# Fitting a nanobody to an Acinetobacter DUF4325 protein

A surface that mixes hydrophobic and charged side chains poses a chemical problem: a binder must cover the nonpolar groups without stranding the charges away from water or a partner. The site considered here, on a DUF4325 domain-containing protein from Acinetobacter, spreads such a mixture across a helical face and the edge of a strand. All structures and binding effects described below are computed estimates that have not been tested by experiment.

Target sequence: MLEIKYDVAKEYYPRPMGRARKDGLHSGERFREEVLLPFFQSLKTNPNQILVLDFNGISTAGSSYLEESFGGLIRKNGYRKSDLNRHLKIVVDDDLKELITDRIEKYINDAESKVK

Starting nanobody: EVQLVESGGGLVQPGRSLTLSCAASGFTVDNAFHTWYRQAPGKQRELVAFILGEYTEYADSVKGRFTISRDNAKNSIYLQMNSLRPEDTALYYCAALVTGDGGSGELRRYWGQGTQVTVSS

Computed backbone of the complex, before any changes:
């Protein structure tokens, strides 16, 4: 699998928060539609890729930002947990694991549990 | 090297039309994520429109007046702006989310230099 790196703090924002675009400039909806969806759509032609999201450099990340970004892929864009597990990798220091990685996993699991 | 060059800006009267062009080099536009942004003096930069494959989206303020399109043969993205209003006055930027040099590596957003649109009587 080819790793494609994305530095969230540098290329997006060091303090992302808010759910919808109307909630702020660096919302979960914006991140999902402008970063995550382009990558997942590219898998149709280049399926052997992993997006490596580097969250080091983030000072905080809002719960609504994380849920809309990652749970939203399942709820709104028809992806499944297996798609996210195969094609996303989260990179954080141990200090940020609970703040970032564990919450992302929780939101993915919650969204997946509600797929009909 | 990835480059984006906007053109087509100018001074126009309210109610008139303009077409902005974004010529891309260093990658092909047919599978890339392209966005038009604009920034008015003293304001934050805002999304105007994006195109991803055949999917398009628009900011509410421009829906029904603006159209984003792609021409793969010319490797270019366009923004057709109709029924222009003074509040559309801004510097318009084209952007693309791609890996550099069309290969693997780091995913980054690349920006053009911008083209000025001024709507004034």
């Amino acid at each position: 699998m080819l790793e494609i790196k994305y530095d969230v703090a540098k290329e997006y924002y060091p303090r992302p928060m808010g759910r919808a675009r109307k909630d702020g400039l660096h919302s979960g909806e914006r991140f999902r539609e402008e970063v995550l969806l382009p990558f997942f759509q590219s898998l149709k032609t280049n399926p052997n890729q992993i997006l490596v999201l580097d969250f080091n450099g983030i000072s905080t990340a809002g719960s609504s930002y994380l849920e809309e970004s990652f749970g939203g892929l399942i709820r709104k864009n028809g992806y499944r947990k297996s798609d996210l597990n195969r094609h996303l990798k989260i990179v954080v220091d141990d200090d940020l694991k609970e703040l970032i990685t564990d919450r992302i996993e929780k939101y993915i699991n919650d969204a997946e549990s509600k797929v009909k | 090297e990835v480059q984006l060059v906007e053109s087509g800006g100018g001074l126009v009267q309210p109610g008139r039309s303009l077409t902005l062009s974004c010529a891309a080099s260093g990658f092909t536009v047919d599978n890339a994520f392209h966005t038009w942004y604009r920034q008015a003096p003293g304001k934050q930069r805002e999304l105007v429109a994006f195109i991803l494959g055949e999917y398009t989206e628009y900011a509410d303020s421009v829906k029904g007046r603006f159209t984003i399109s792609r021409d793969n043969a010319k490797n270019s993205i366009y923004l057709q702006m109709n029924s222009l209003r003074p509040e559309d006055t801004a510097l318009y930027y084209c952007a693309a989310l791609v890996t550099g040099d069309g290969g693997s590596g780091e995913l980054r957003r690349y920006w053009g230099q911008g083209t000025q649109v001024t709507v004034s009587s």

Residues are numbered sequentially along each chain, without an antibody numbering scheme, and belong to the binder unless assigned to the target.

In the starting model, CDR3 lies along the strand, where Gly105 and Leu107 form backbone hydrogen bonds with target Lys5. Phe33, Leu52 and Leu97 gather around target Pro38 on the helical face, while Tyr37 and Arg109 hydrogen bond to target Glu34. Each variant is compared with the parent sequence, the best design up to that point.

## 1. Phe33Met and Ser104Val

With Phe33Met and Ser104Val, predicted binding is much weaker. In the parent sequence, Phe33 of CDR1 rests against target Glu34 and Pro38, and Ser104 of CDR3 meets target Leu2. The variant cannot be placed reliably, so its contacts are unknown. Exchanging a rigid ring for a flexible chain may loosen the fit, but either mutation could be responsible.

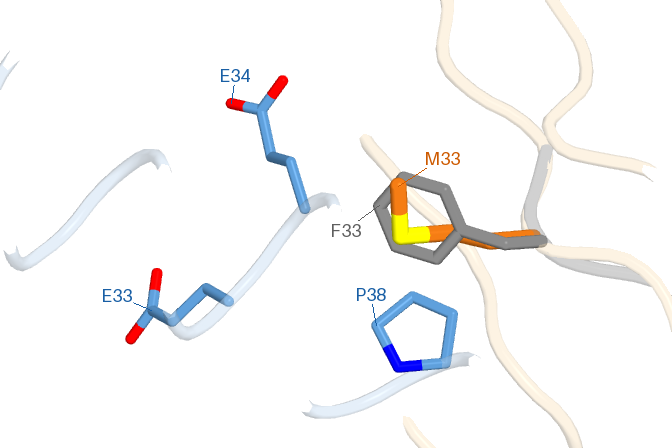
Phe33Met laid onto the parent pose, with the old side chain gray, the new one orange, and target Glu33, Glu34 and Pro38 blue. The close-ups each come from a single predicted structure, whose polar contacts are dashed; the text follows the consensus of the predictions, so the two can differ.

## 2. Phe33Lys and Gly105Tyr

The variant carrying Phe33Lys and Gly105Tyr ranks far lower, and no dependable complex emerges. Lysine could pair with target Glu34, but it also brings a charge beside the nonpolar ring of target Pro38. Tyrosine adds considerable bulk where the backbone bonds to target Lys5. Either change might disturb the interface.

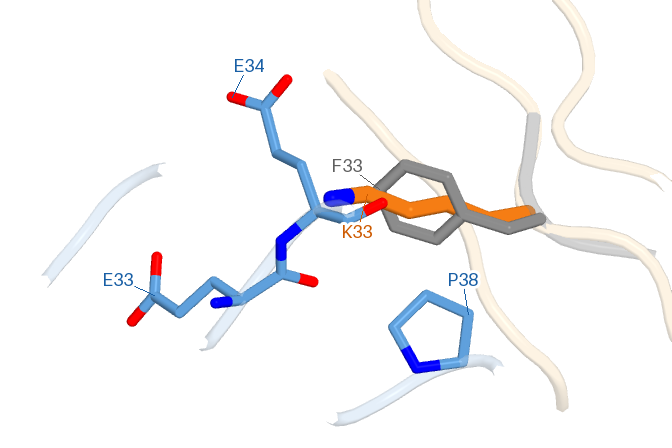
Phe33Lys overlaid on the parent pose near target Glu33, Glu34 and Pro38.

## 3. Leu52Val and Ser104Glu

Together, Leu52Val and Ser104Glu are expected to hurt binding. Leu52 of CDR2 contacts target Leu37, Pro38 and Gln41, and valine shortens its reach. Glutamate introduces a charge where serine meets target Leu2. The new binding geometry is uncertain, so the contacts do not reveal which change matters.

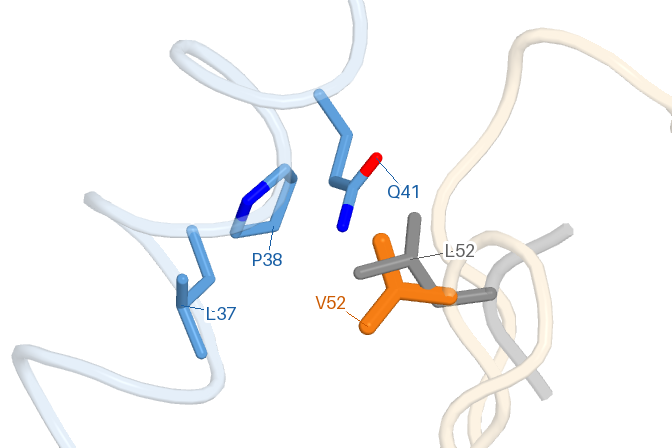
Leu52Val beside target Leu37, Pro38 and Gln41.

## 4. Gly105Glu and Glu106Gly

Predicted affinity decreases sharply with Gly105Glu and Glu106Gly. The pair moves an acidic side chain from position 106, where it grazes target Lys5, onto the residue whose backbone bonds to that lysine. No clear docking arrangement remains. Because neighbors in an extended chain point in opposite directions, the charge may now face the strand's hydrophobic side.

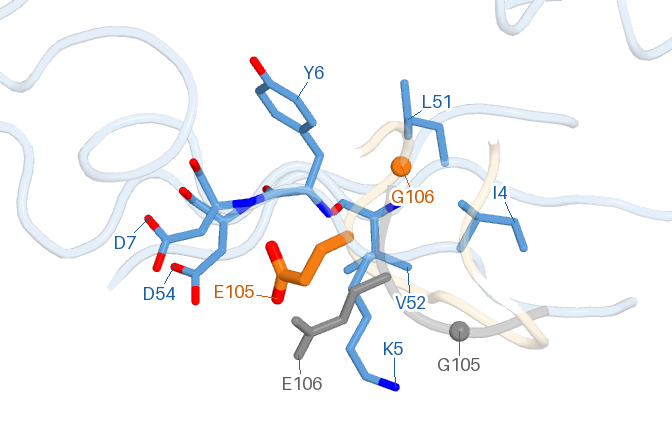
Gly105Glu and Glu106Gly overlaid on the parent pose along target Ile4, Lys5, Tyr6 and Asp7.

## 5. Gly105Val and Leu107Glu

Combining Gly105Val with Leu107Glu gives a variant predicted to bind much worse. Both original residues bond to the backbone of target Lys5, and Leu107 also lies against target Ile4 and Tyr6. Putting a carboxylate against these nonpolar groups is a plausible cause, although the modeled complex is too uncertain to confirm it and valine may contribute.

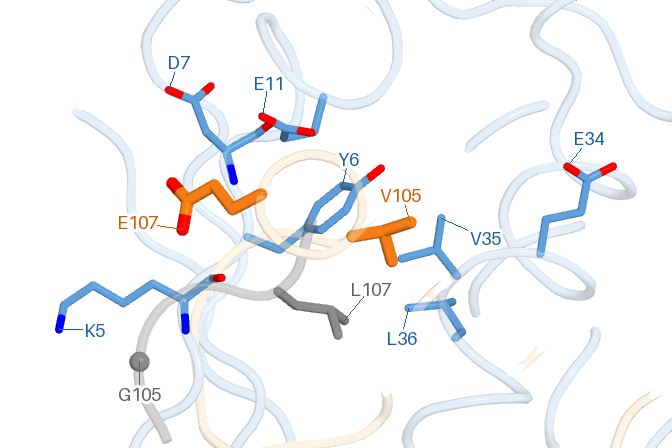
Leu107Glu and Gly105Val overlaid on the parent pose near target Lys5, Tyr6, Glu11 and Val35.

## 6. Phe33Met and Gly100Leu

Phe33Met paired with Gly100Leu ranks far lower, with no trustworthy placement. Methionine again removes the ring beside target Glu34 and Pro38. Gly100 makes no lasting target contact, but glycine can permit loop conformations that leucine disfavors. The repeated loss casts suspicion on methionine without isolating it.

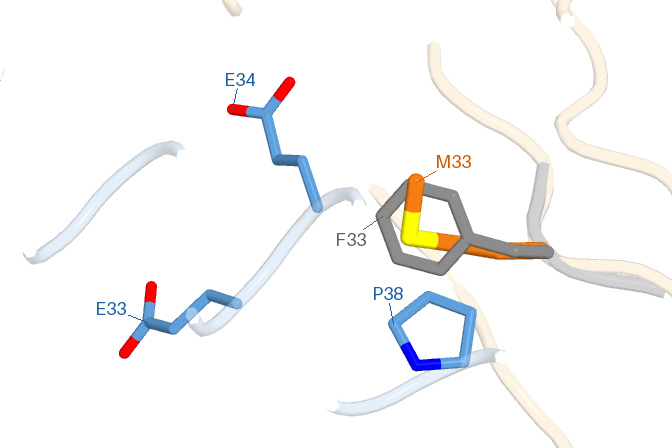
Phe33Met superimposed on the parent pose beside target Glu33, Glu34 and Pro38.

## 7. Thr99Tyr and Ser104His

Thr99Tyr and Ser104His make predicted binding much weaker. The small original side chains touch target Ile4 and Leu2, respectively. Aromatic replacements may crowd CDR3 against the strand, though their contacts cannot be established. The starting nanobody remains the parent sequence.

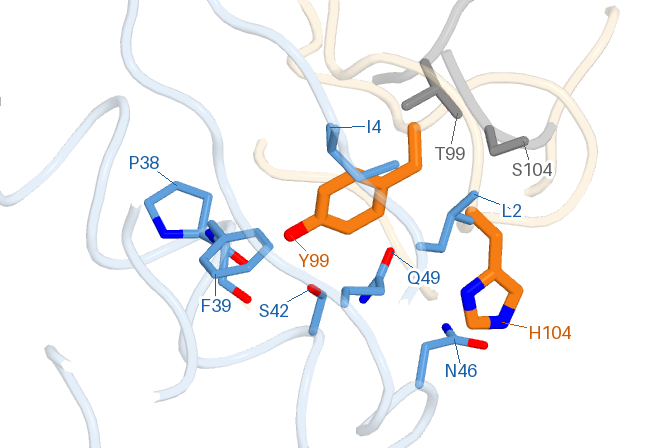
Thr99Tyr and Ser104His overlaid on the parent pose near target Leu2, Ile4, Phe39 and Ser42.

## 8. Gly53Asn and Gly105Leu

Predicted affinity increases with Gly53Asn and Gly105Leu. Leu105 keeps the backbone hydrogen bond to target Lys5 and adds packing against target Leu2 and Ile4. In CDR2, Asn53 lightly touches target Thr45, whereas glycine has no steady partner. Covering the hydrophobic strand residues is an attractive explanation, but the two contributions are not separated. Both mutations enter the parent sequence.

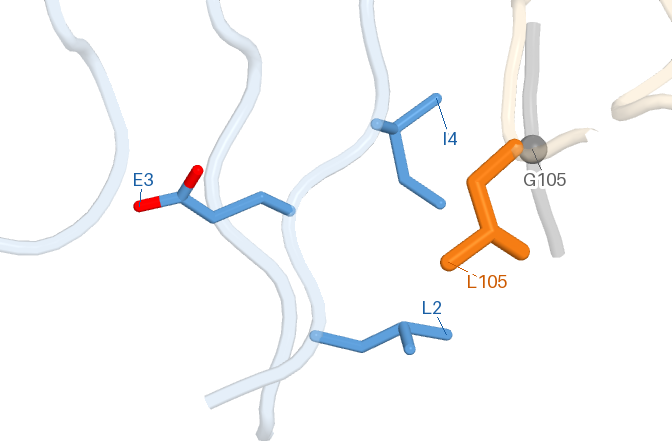
Gly105Leu beside target Leu2, Glu3 and Ile4.

## 9. Tyr55Arg and Arg109Lys

Tyr55Arg with Arg109Lys is expected to hurt binding greatly, and the variant's position on the target is unresolved. Tyr55 has no stable contact in the parent sequence, while Arg109 hydrogen bonds to the backbone of target Glu34. Lysine preserves the charge but may lack the reach and geometry for that bond. The added charge at position 55 could also matter.

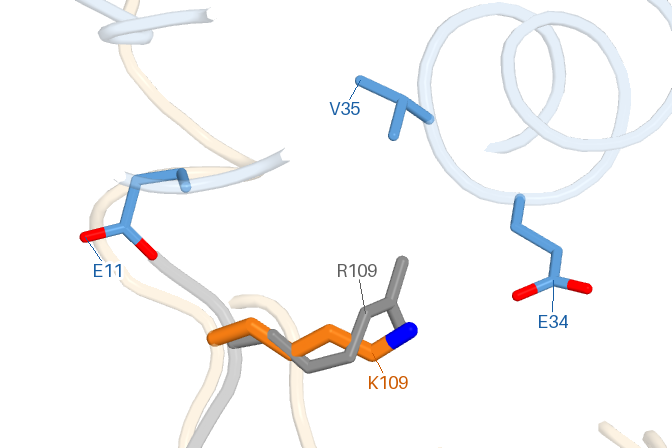
Arg109Lys overlaid on the parent pose near target Glu11, Glu34 and Val35.

## 10. Thr99Val and Glu106Asp

The Thr99Val and Glu106Asp variant is predicted to bind far worse. Thr99 only brushes target Ile4, as Glu106 does target Lys5. Valine replaces a hydroxyl with a methyl group and aspartate shortens the acid, yet no reliable complex results. Such light contacts do not explain so large a loss.

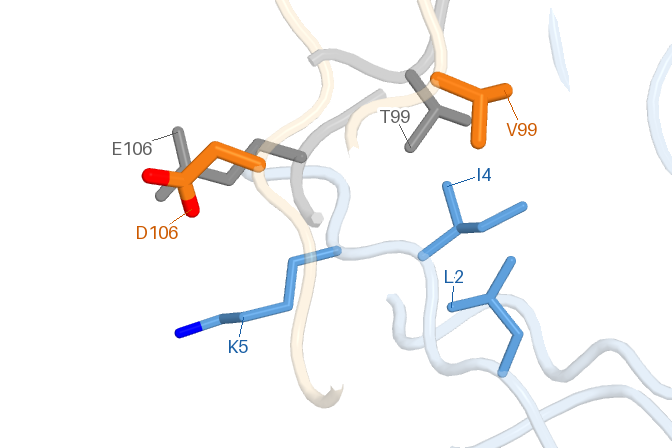
Thr99Val and Glu106Asp with target Leu2, Ile4 and Lys5.

## 11. Leu52Val and Thr99Val

Leu52Val combined with Thr99Val ranks higher. Val99 now packs against target Ile4, a good match between nonpolar groups. Val52 retains the current parent's contacts with target Gln41 and Ser42 and adds target Pro38. Nearby, Phe33 gains target Phe39, Phe50 gains target Leu37, and Asn53 forms a hydrogen bond to target Thr45, suggesting closer seating on the helix.

Both mutations are carried forward, although each also belongs to an earlier losing pair. Their value appears to depend on the surrounding sequence, and Glu106Asp becomes the likelier liability in variant 10.

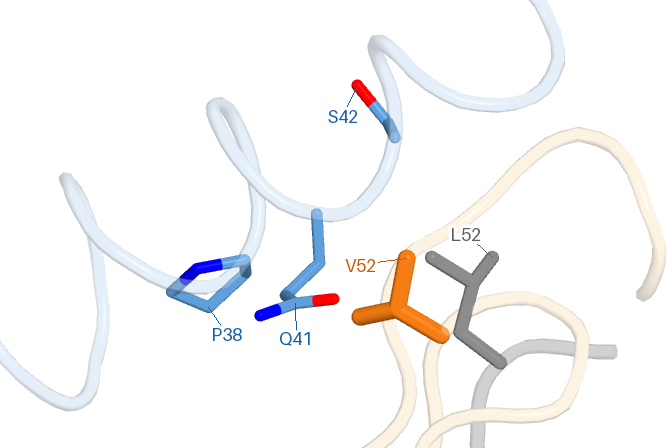
Leu52Val with target Pro38, Gln41 and Ser42.

## 12. Tyr55Phe and Glu57Phe

Predicted binding is stronger with Tyr55Phe and Glu57Phe, both in CDR2. Tyr55 by now touches target Leu37 and Gln41, and phenylalanine keeps the latter contact. Glu57 has no consistent partner, whereas Phe57 lies against target Glu33. Framework Leu47 also gains contact with target Arg21. Replacing an acid with a ring may relieve repulsion while covering the target glutamate's methylene groups. The parent sequence takes up both mutations.

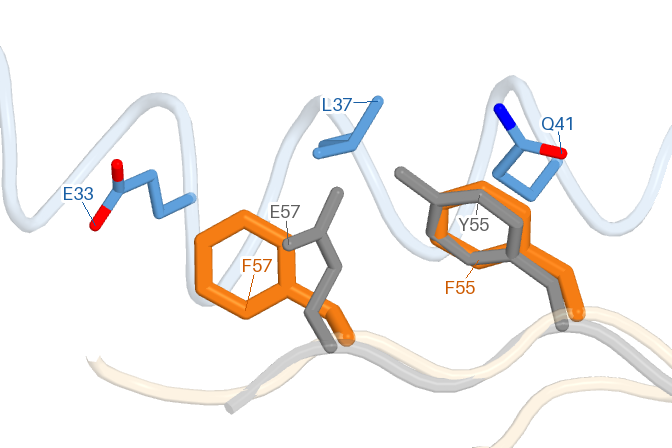
Tyr55Phe and Glu57Phe beside target Glu33, Leu37 and Gln41.

## 13. Glu54Asp and Glu106Tyr

Glu54Asp and Glu106Tyr leave predicted affinity essentially unchanged. Neither acid at position 54 engages the target steadily. Tyr106 rests on target Lys5, which glutamate only grazes, so better packing may offset a lost charge attraction. An added contact does not guarantee a gain, and neither mutation is retained.

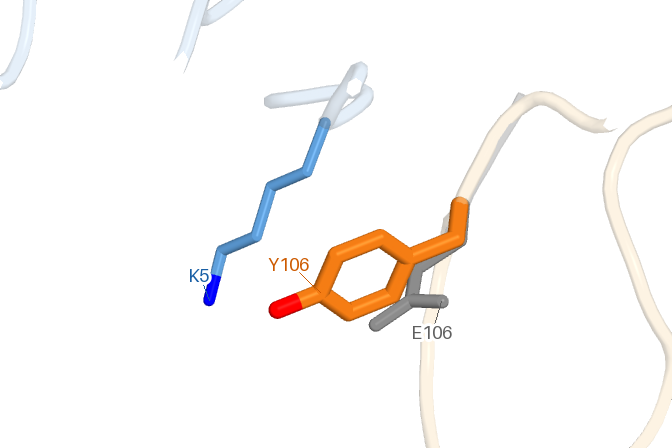
Glu106Tyr next to target Lys5.

## 14. Phe33Tyr and Leu105Asp

With Phe33Tyr and Leu105Asp, the design ranks far lower and lacks a well-defined binding mode. In the parent sequence, Phe33 contacts target Pro38, Phe39 and Ser42, while Leu105 covers target Leu2 and bonds to target Lys5. Aspartate would put a charge on a hydrophobic patch, echoing variant 4, and the tyrosine hydroxyl may crowd the helix.

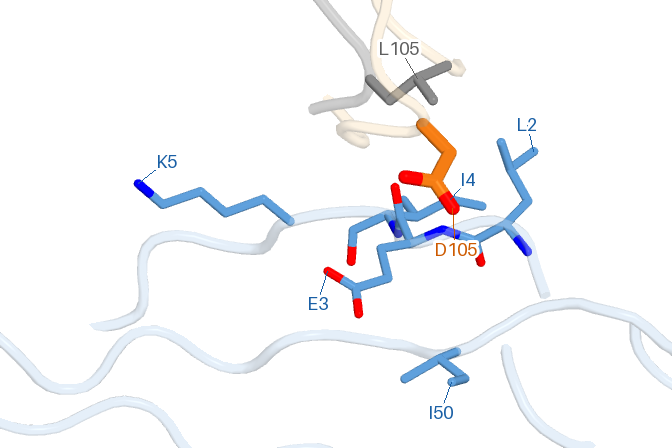
Leu105Asp overlaid on the parent pose near target Leu2, Glu3, Ile4 and Lys5.

## 15. Asn53Asp and Phe57Leu

Asn53Asp and Phe57Leu bring a large decrease in predicted affinity. Asp53 keeps the hydrogen bond to target Thr45 but loses the packing there, and Leu57 no longer holds against target Glu33. Leu47 also loses target Arg21, and Phe50 loses target Leu37. One surviving hydrogen bond apparently cannot compensate for looser packing across the helical face.

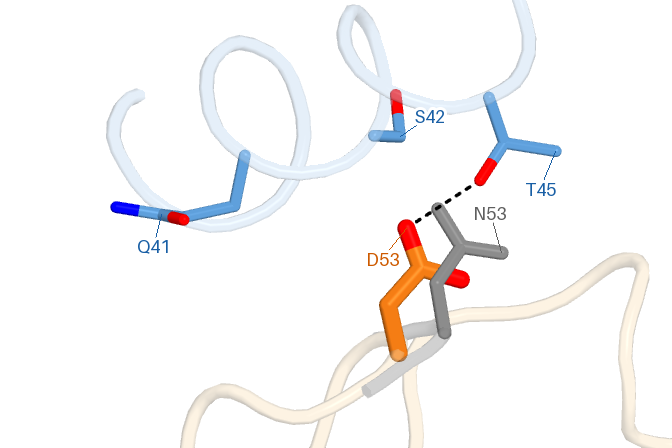
Asn53Asp with target Gln41, Ser42 and Thr45.

## 16. Asn53Gln and Arg109Glu

The pair Asn53Gln and Arg109Glu is predicted to bind much worse, with no dependable orientation. In the parent sequence, Arg109 bonds to the backbone of target Glu34 and, through its own backbone, to target Glu11. A glutamate side chain cannot replace arginine as a donor and may repel both acids. The longer glutamine may also spoil the fit of position 53 against target Thr45.

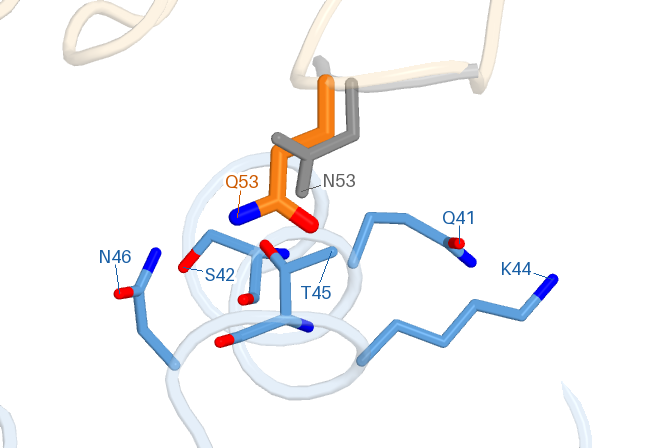
Asn53Gln overlaid on the parent pose near target Gln41, Ser42, Lys44 and Thr45.

## 17. Phe33Ala and Ser104Glu

Phe33Ala together with Ser104Glu is expected to help binding. Alanine gives up the ring's packing against target Pro38, Phe39 and Ser42, keeping only a light touch on the proline, and Leu47 loses target Arg21. Glu104 just reaches target Lys5, whereas serine has no steady contact in this parent. These contacts do not readily explain the gain, although charge attraction or relief of crowding might contribute. Both mutations are kept.

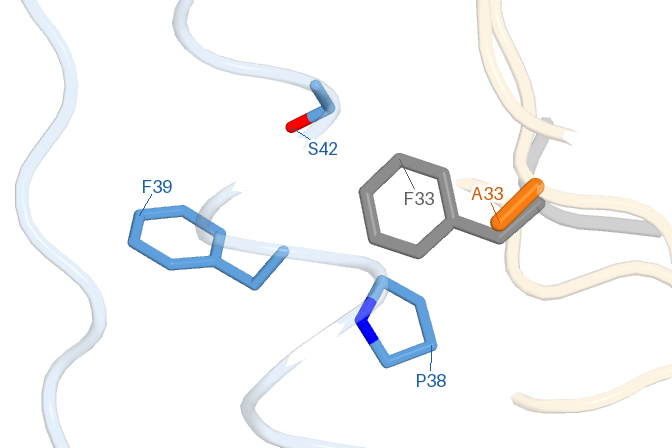
Phe33Ala beside target Pro38, Phe39 and Ser42.

## What the target asks of a binder

Variant 17 is the best design overall and ranks far higher than the starting nanobody. It carries Phe33Ala, Leu52Val, Gly53Asn, Tyr55Phe, Glu57Phe, Thr99Val, Ser104Glu and Gly105Leu.

Final sequence: EVQLVESGGGLVQPGRSLTLSCAASGFTVDNAAHTWYRQAPGKQRELVAFIVNEFTFYADSVKGRFTISRDNAKNSIYLQMNSLRPEDTALYYCAALVVGDGGELELRRYWGQGTQVTVSS

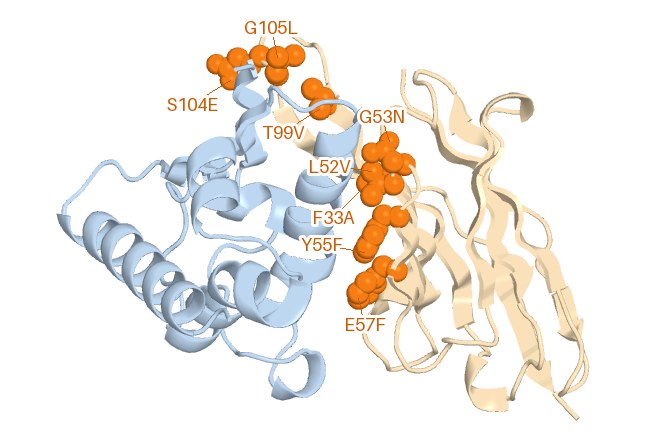
The final complex, with the target pale blue, the binder pale orange, and side chains that differ from the start shown as orange spheres.

Along the strand, the predictions favor backbone pairing supported by aliphatic side chains. Leu105 and Leu107 hydrogen bond to target Lys5 and, together with Val99, cover target Leu2, Ile4 and Tyr6.

On the helical face, they favor a compact valine at position 52 and aromatic rings at 50, 55 and 57, which together meet target Glu33, Leu37, Pro38, Gln41 and Ser42. Hydrogen bonds complete the fit: Asn53 engages target Thr45 and the backbone of target Gln41, while Tyr37 and Arg109 engage target Glu34. Position 33 needs no ring in the final setting, where alanine serves alongside Glu104.

The predictions disfavor variants with acids at positions 53, 105, 107 or 109, as well as those with glutamine at 53, lysine at 109, or methionine, lysine or tyrosine at 33. Because the mutations all come in pairs, these preferences are best applied as combinations, preserving nonpolar packing and hydrogen bond geometry together.